Client: Which surface of the target does this minibinder cover?

The target, flagellar protein FlgA from Agrobacterium fabrum: ALAPALAQAPMALVPVRTIYPGEAISPEQVKSVEVTNPNISAGYASDISEVEGMISKQTLLPGRTIPIAALREPSLVVRGTSVKLVFHIGNMTLMASGTPMSDGSLGEVVRVRNIDSGVMVSGTVMKDGTIQVMAK

The starting binder: MKLVQEDGNDRLTVTVEENDDGSYTLFLEFLQDGEYYEKEVEVDKDGDATIYLPTPKGIIRFEVKLDND

Folding the sequences together gives this model.
Amino acid sequence: ALAPALAQAPMALVPVRTIYPGEAISPEQVKSVEVTNPNISAGYASDISEVEGMISKQTLLPGRTIPIAALREPSLVVRGTSVKLVFHIGNMTLMASGTPMSDGSLGEVVRVRNIDSGVMVSGTVMKDGTIQVMAK
Amino acid sequence: MKLVQEDGNDRLTVTVEENDDGSYTLFLEFLQDGEYYEKEVEVDKDGDATIYLPTPKGIIRFEVKLDND
Repeated sequence: ALAPALAQAPMALVPVRTIYPGEAISPEQVKSVEVTNPNISAGYASDISEVEGMISKQTLLPGRTIPIAALREPSLVVRGTSVKLVFHIGNMTLMASGTPMSDGSLGEVVRVRNIDSGVMVSGTVMKDGTIQVMAK
Repeated sequence: MKLVQEDGNDRLTVTVEENDDGSYTLFLEFLQDGEYYEKEVEVDKDGDATIYLPTPKGIIRFEVKLDND
């Protein structure tokens, strides 16, 4: 077995130095430590996958646990800006421009308005900041 | 292949059909505020085109690119 079932040591991620609000967390900014304080609250990050690439909403102090509630997904598109709409239909790609009605992070579905026509479409936020509209 | 996007009473429909000679026919339909517009465009197998769809409020510009294999 990977570990005895009755001898689990709780682990937590702590910053190795101060992480400021708005800062994206990289793996070198945190380390895993054993939790030995019986007063520690639940809701802290315990695995790198819970923090890597997340944006801190507050100052995170070195040696302190990182509350998951203090993190947010990075936005790749911002409400009111101009984005490309990409329509994949078969082996054909159509592109147009629009304005997202909300902020969106990678993989999130957002509504986008074409300013010239008012047409509303929904699509998925892609890594490059485009909105991909899929055939139904 | 067909893509339909709706919001309230408005609808955008894009239909793509492959023709026997390898070209494609795009059929675009736009319904907004009870006004209906449609445009049919043939795209040859090279696939690069710009399509202008007139609407009551303006002209939507689409860039079209065909994926090559």

Consultant: It covers a largely hydrophobic patch of strands, including Phe87, Ile89, Met92, Leu94, Val119 and Val121, bordered by polar loops carrying Asn91, Asp116 and Ser117. The binder's sixth strand pairs with the backbone of Thr93 and Met95. Here, residues numbered above 69 are the target's, and the rest are the binder's. All structures and outcomes are computed predictions, not laboratory measurements. Each mutant is built on, and compared with, the best design so far: the template.

Client: In strand three, Tyr24 hydrogen-bonds to Asn91 and touches Met92, while Leu26 touches Met92 and Leu94. What do p.Tyr24Thr and p.Leu26Trp together do to affinity?

Consultant: They lower predicted affinity, leaving no reliable placement for the binder. Tryptophan may crowd the patch, but neither change is isolated.

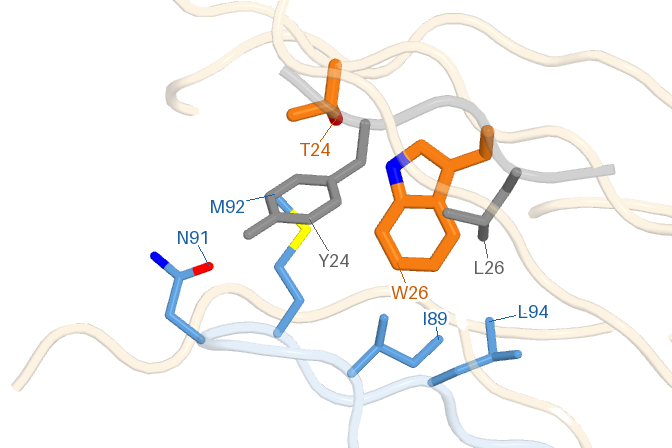
Changes p.Tyr24Thr and p.Leu26Trp near Asn91, Met92 and Leu94, with old side chains gray, new ones orange and target residues blue. Only one of the repeated predictions is pictured each time, with dashes for its possible hydrogen bonds; the text counts only contacts that most of the models share.

Client: Phe30, also in strand three, rests on Val119. Is the p.Phe30Leu mutant a weaker or stronger partner?

Consultant: Stronger, the prediction says, and it becomes the template. Leucine keeps the Val119 contact, while Ile60 reaches Asn114 and Asp67 reaches Met92. These contacts don't establish a preference for leucine itself.

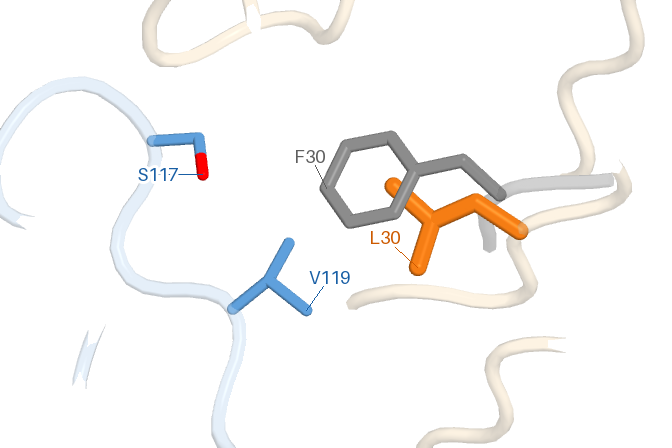
Change p.Phe30Leu beside Ser117 and Val119.

Client: In strand one, Gln5 touches Val121 and Val133 and hydrogen-bonds to Ser122, while Asp7 forms a salt bridge with Arg111. Lys65 pairs with Thr93. Does binding rise after p.Gln5Met, p.Asp7Lys and p.Lys65Glu?

Consultant: Yes, predicted binding rises, and all three carry forward. The binder shifts: Met5 meets Asn114, Val119 and Val121, and Glu6 gains a backbone bond with Met120. Lys7 lies against Val119 and Met120, despite positive Arg113 nearby, and Glu65 keeps the pairing. Methionine plausibly suits the hydrophobic valines, though credit belongs to the group.

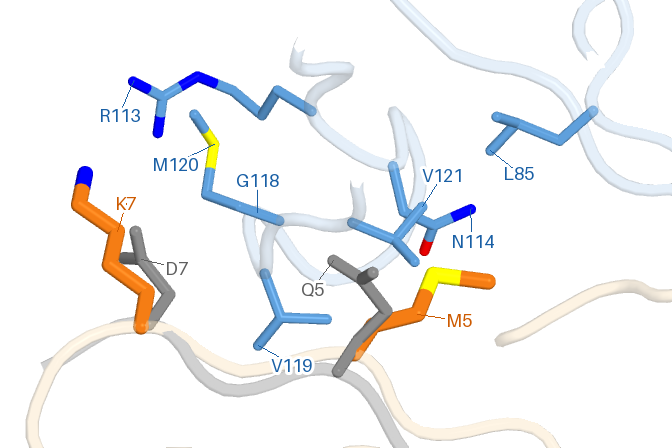
Changes p.Gln5Met and p.Asp7Lys near Arg113, Val119 and Val121, with the old binder overlaid on the new pose.

Client: Loop residue Asp67 shares a backbone bond with Asn91. Is p.Asp67Thr bad news?

Consultant: No, it's neutral for modelled binding, so the template stays. Threonine keeps that bond and adds another to Asn91, while Lys7 loses Met120.

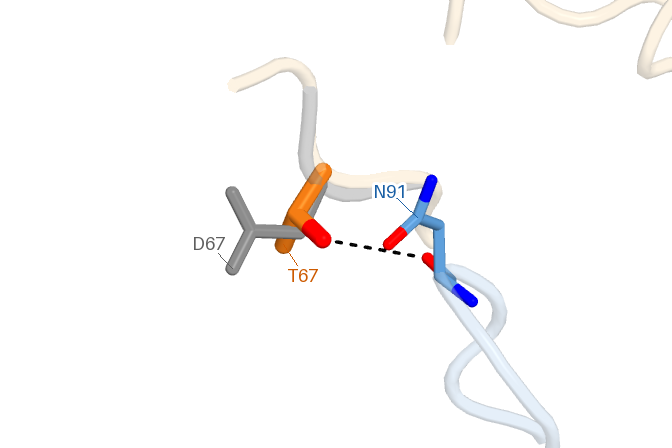
Change p.Asp67Thr beside Asn91.

Client: Lys7 touches Val119 and Met120, Glu65 touches Thr93 and Met95, and Leu66 touches Met92. Do p.Lys7Gly, p.Glu65Met and p.Leu66Tyr improve on the template?

Consultant: No, predicted binding declines sharply, and no convincing complex emerges. Glycine might loosen strand one, or tyrosine crowd Met92.

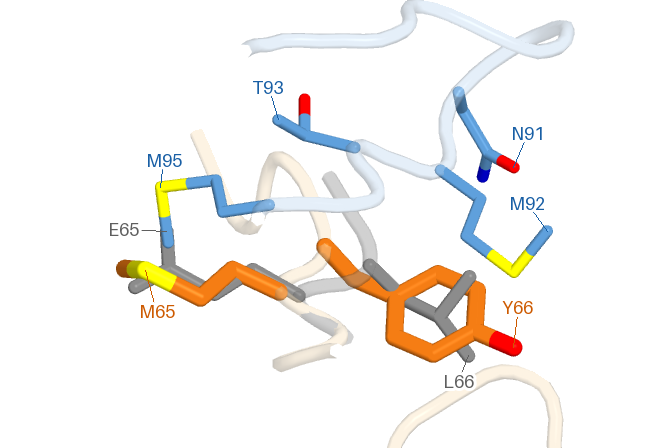
Changes p.Glu65Met and p.Leu66Tyr near Met92, Thr93 and Met95.

Client: Leu30 now only grazes Ser117, and Glu65 lies against Met95. What do p.Leu30Ile and p.Glu65Lys do to affinity?

Consultant: They greatly lower computed affinity, and the binder's position becomes uncertain. Earlier templates accommodate Lys65, so the contacts offer no simple explanation.

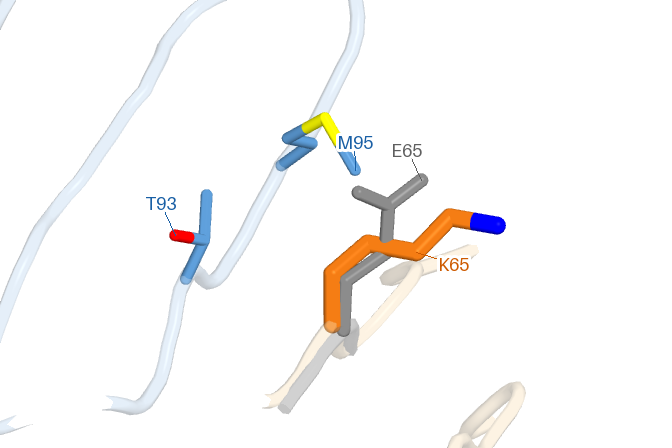
Change p.Glu65Lys beside Thr93 and Met95.

Client: Lys2 pairs with Lys136's backbone, Asp10 brushes Val119, and Tyr24 contacts Asn91 and Met92. Do p.Lys2Glu, p.Asp10Ala and p.Tyr24Thr make a weaker or stronger partner?

Consultant: Much weaker in the prediction, with no dependable arrangement. Both mutants carrying Thr24 fare poorly, but their other changes could be responsible.

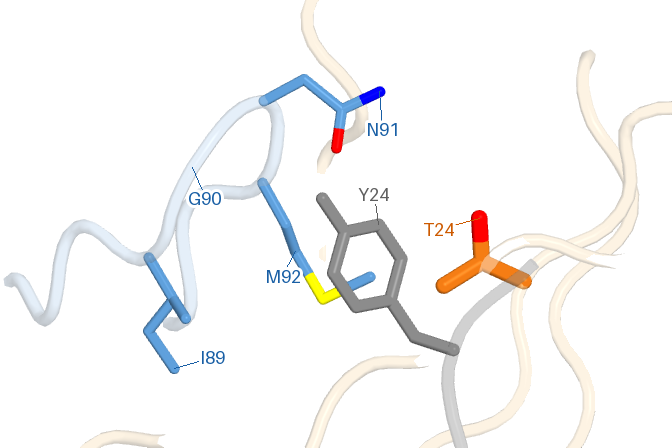
Change p.Tyr24Thr near Asn91 and Met92.

Client: Leu66, in strand six, leans on Met92. Does binding rise after p.Leu66Thr?

Consultant: No, predicted binding stays flat, and leucine remains. Threonine still touches Met92, perhaps because its methyl group supplies enough nonpolar surface.

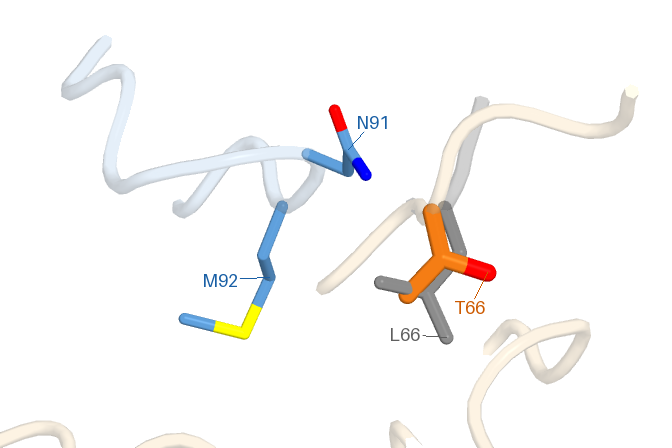
Change p.Leu66Thr beside Asn91 and Met92.

Client: Gln32, in strand three, hydrogen-bonds to Ser117's backbone. Is p.Gln32Lys, combined with p.Leu66Thr at the Met92 contact, bad news?

Consultant: No, the computed effect is neutral, and neither is kept. Both contacts survive, although Met1 loses Ile89 and Lys7 loses Met120. Lysine presumably replaces glutamine as a hydrogen-bond donor.

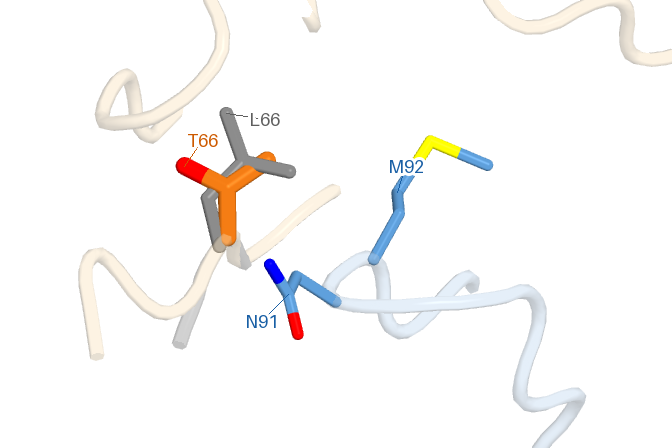
Change p.Leu66Thr with Asn91 and Met92.

Client: Lys7 rests on Val119 and Met120, and Asp67 bonds to Asn91. Do p.Lys7Leu and p.Asp67Thr improve on the template?

Consultant: No, expected binding declines steeply, without a trustworthy placement. Since p.Asp67Thr alone is neutral, suspicion falls on leucine or the combination. Position 7 may need a polar tip.

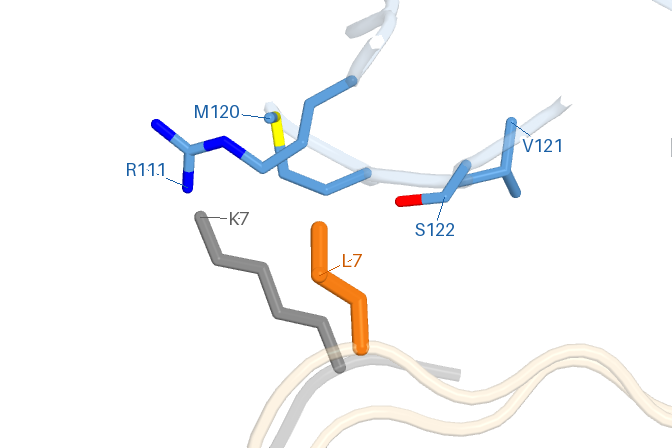
Change p.Lys7Leu near Arg111 and Met120, with the old binder overlaid on the new pose.

Client: In strand six, Arg61 makes a salt bridge and a backbone bond to Asp116, while Glu65 pairs with Thr93. What do p.Arg61Ser and p.Glu65Asp do to affinity?

Consultant: They lower predicted affinity substantially, leaving the complex unresolved. Serine cannot form that bridge, and aspartate suits strands less than glutamate does; either might contribute.

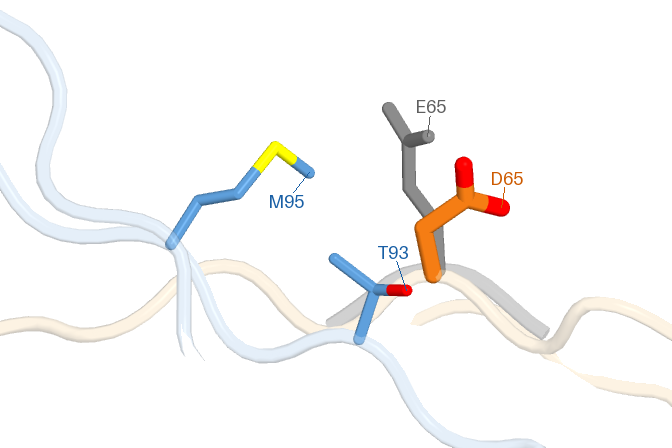
Change p.Glu65Asp beside Thr93 and Met95.

Client: Met1 touches Ile89 and Ala135, Ile60 touches Asp116 and Ser117, and Glu65 touches Met95. Is the mutant with p.Met1Glu, p.Ile60Asp and p.Glu65Thr weaker or stronger?

Consultant: Far weaker, as modelled, with no clear docking. Two hydrophobic contacts become acidic, and Asp60 may repel Asp116, though the effects can't be separated.

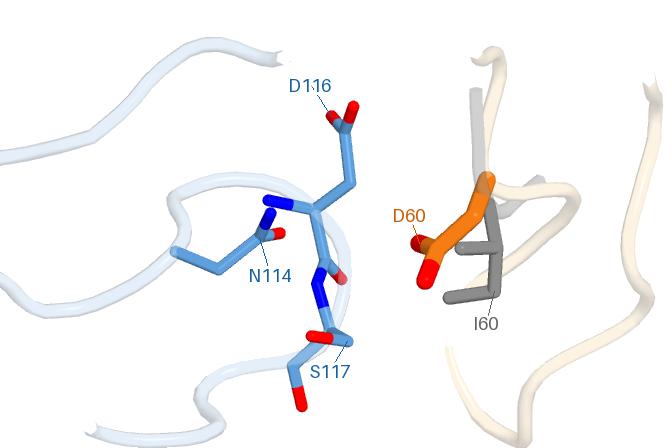
Change p.Ile60Asp near Asn114, Asp116 and Ser117.

Client: Leu30 skims Ser117, and loop residue Gly47 has no lasting target contact. Does binding rise after p.Leu30Phe and p.Gly47Thr?

Consultant: Yes, predicted binding rises slightly, making this the template. Restored Phe30 presses against Ser117, and Tyr24, Leu66 and Asp67 gain contacts with Asn91, while Gln32 loses its Ser117 bond. Thr47 makes no steady contact. The ring may suit the shifted binder better than the original, but threonine could act indirectly.

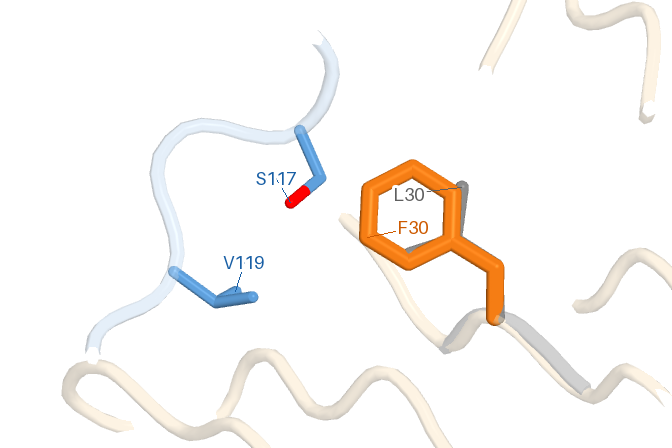
Change p.Leu30Phe beside Ser117 and Val119.

Client: Arg61 now bonds to Asp116 only through its own backbone. Is p.Arg61Asn bad news?

Consultant: No, it's neutral in the prediction, and arginine stays. Asparagine keeps the bond, which probably needs no particular side chain. Strand one gains contacts with Val133 and Lys136, while Met5 and Asp67 lose some.

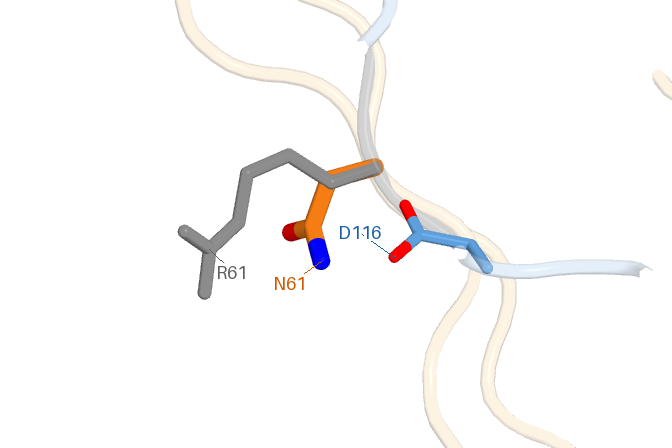
Change p.Arg61Asn beside Asp116.

Client: Tyr24 hydrogen-bonds to Asn91 and, like Leu26, touches Met92. Do p.Tyr24Ser and p.Leu26Val improve on the template?

Consultant: No, computed binding is on a par, so neither is adopted. Serine still bonds to Asn91, valine touches Met92, and Val43 reaches Met92 too, perhaps compensating for the lost bulk.

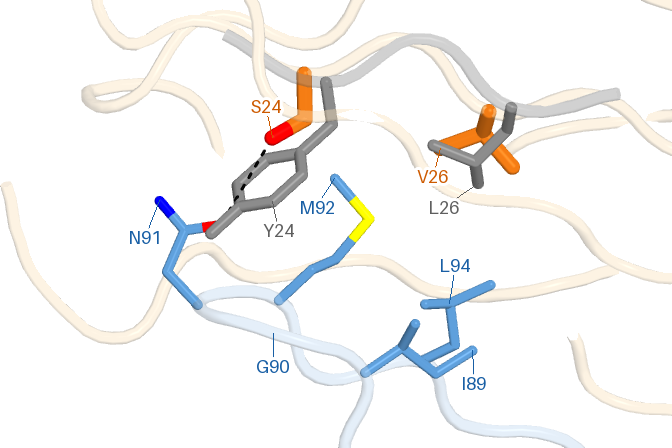
Changes p.Tyr24Ser and p.Leu26Val near Asn91, Met92 and Leu94.

Client: Met5 nestles among Phe87, Asn114, Val119 and Val121, and Glu65 contacts Thr93 and Met95. What do the reversions p.Met5Gln and p.Glu65Lys do to affinity?

Consultant: They lower modelled affinity. Gln5 hydrogen-bonds to Asn114 and keeps both valines but loses Phe87, while Lys65 retains glutamate's contacts. Poorer hydrophobic packing is plausible, though the charge reversal may also matter.

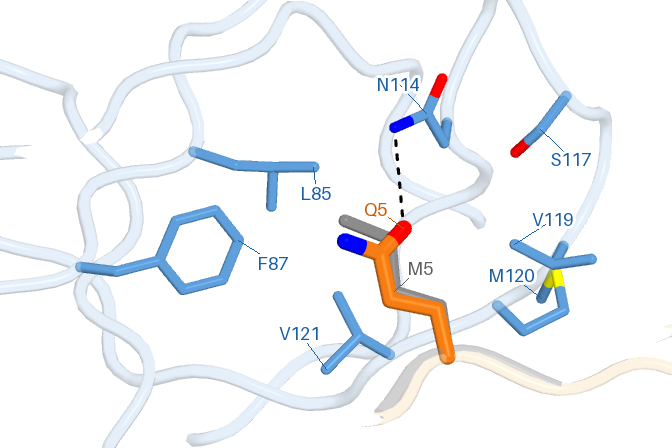
Change p.Met5Gln among Phe87, Asn114, Val119 and Val121.

Client: Lys7 sits near Arg113, while Tyr24 and Leu66 both contact Asn91 and Met92. Do p.Lys7Asp, p.Tyr24Phe and p.Leu66Thr make a weaker or stronger partner?

Consultant: Weaker, by prediction. Asp7 gains a salt bridge with Arg113, but Phe24 lacks the hydroxyl for bonding to Asn91, Thr66 makes only glancing contact, and Glu6 loses its backbone bond with Met120. Those losses may outweigh the bridge.

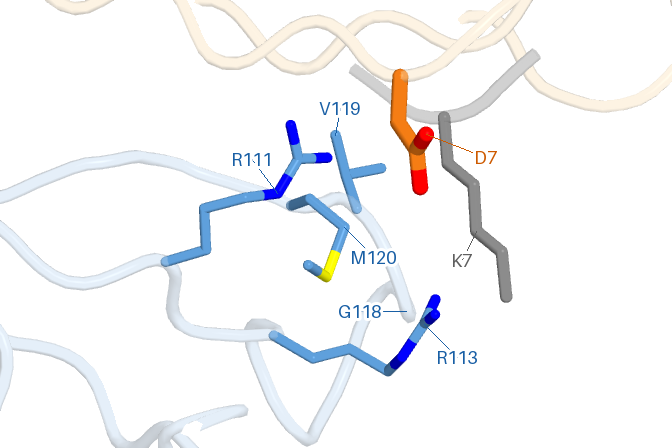
Change p.Lys7Asp near Arg113, Val119 and Met120.

Client: With Lys7 again beside Arg113 and Leu66 on Asn91 and Met92, does binding rise after p.Lys7Glu and p.Leu66Thr?

Consultant: No, expected binding stays flat, and the template stands. Glu7 bridges to Arg113 while touching Val119 and Met120, and Thr66 keeps Met92. Tyr24 and Asp67 each lose a bond to Asn91, possibly offsetting the better charge match.

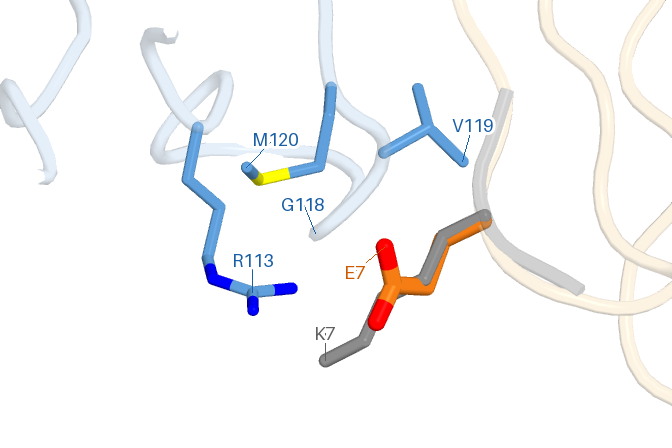
Change p.Lys7Glu near Arg113, Val119 and Met120.

Client: Glu6 pairs with Met120's backbone, and Arg11, in strand two, brushes Val119. Are p.Glu6Phe and p.Arg11Met bad news?

Consultant: No, predicted binding holds steady, and neither carries forward. Both contacts persist, suggesting that these side chains contribute little directly.

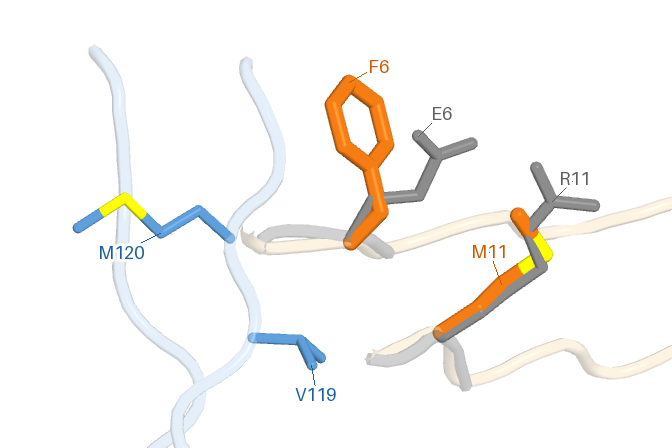
Changes p.Glu6Phe and p.Arg11Met beside Val119 and Met120.

Client: Which design is best overall?

Consultant: The current template, carrying p.Gln5Met, p.Asp7Lys, p.Gly47Thr and p.Lys65Glu. Its predicted binding is far better than the starting binder's, with moderate confidence in the interface.

Its sequence: MKLVMEKGNDRLTVTVEENDDGSYTLFLEFLQDGEYYEKEVEVDKDTDATIYLPTPKGIIRFEVELDND

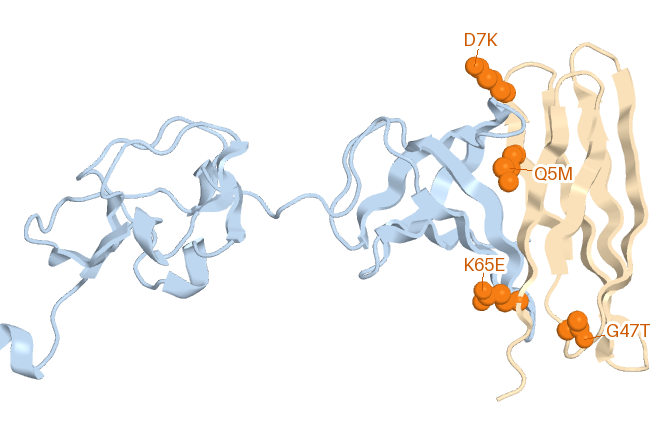
The final complex, with the target pale blue, the binder pale orange and side chains differing from the start as orange spheres.

Client: What does this target want from a binder?

Consultant: The predictions favor backbone pairing on two sides: binder positions 63, 65 and 67 with target Met95, Thr93 and Asn91, and positions 2 and 6 with Lys136 and Met120. Between them, they favor hydrophobic side chains at 1, 3, 5, 12, 14, 16, 26, 62 and 64, with methionine at 5 reaching Phe87 and the valines.

They also favor a long, charged side chain of either sign at 7, tyrosine or serine bonding to Asn91 at 24, and glutamate at 65. Position 66 accepts leucine or threonine, and the choice between leucine and phenylalanine at 30 seems to depend on context.

They argue against glycine or leucine at 7, threonine at 24, tryptophan at 26 and acids at 1 and 60, although these warnings all come from combined changes. An added salt bridge appears not to pay when hydrogen bonds are lost elsewhere.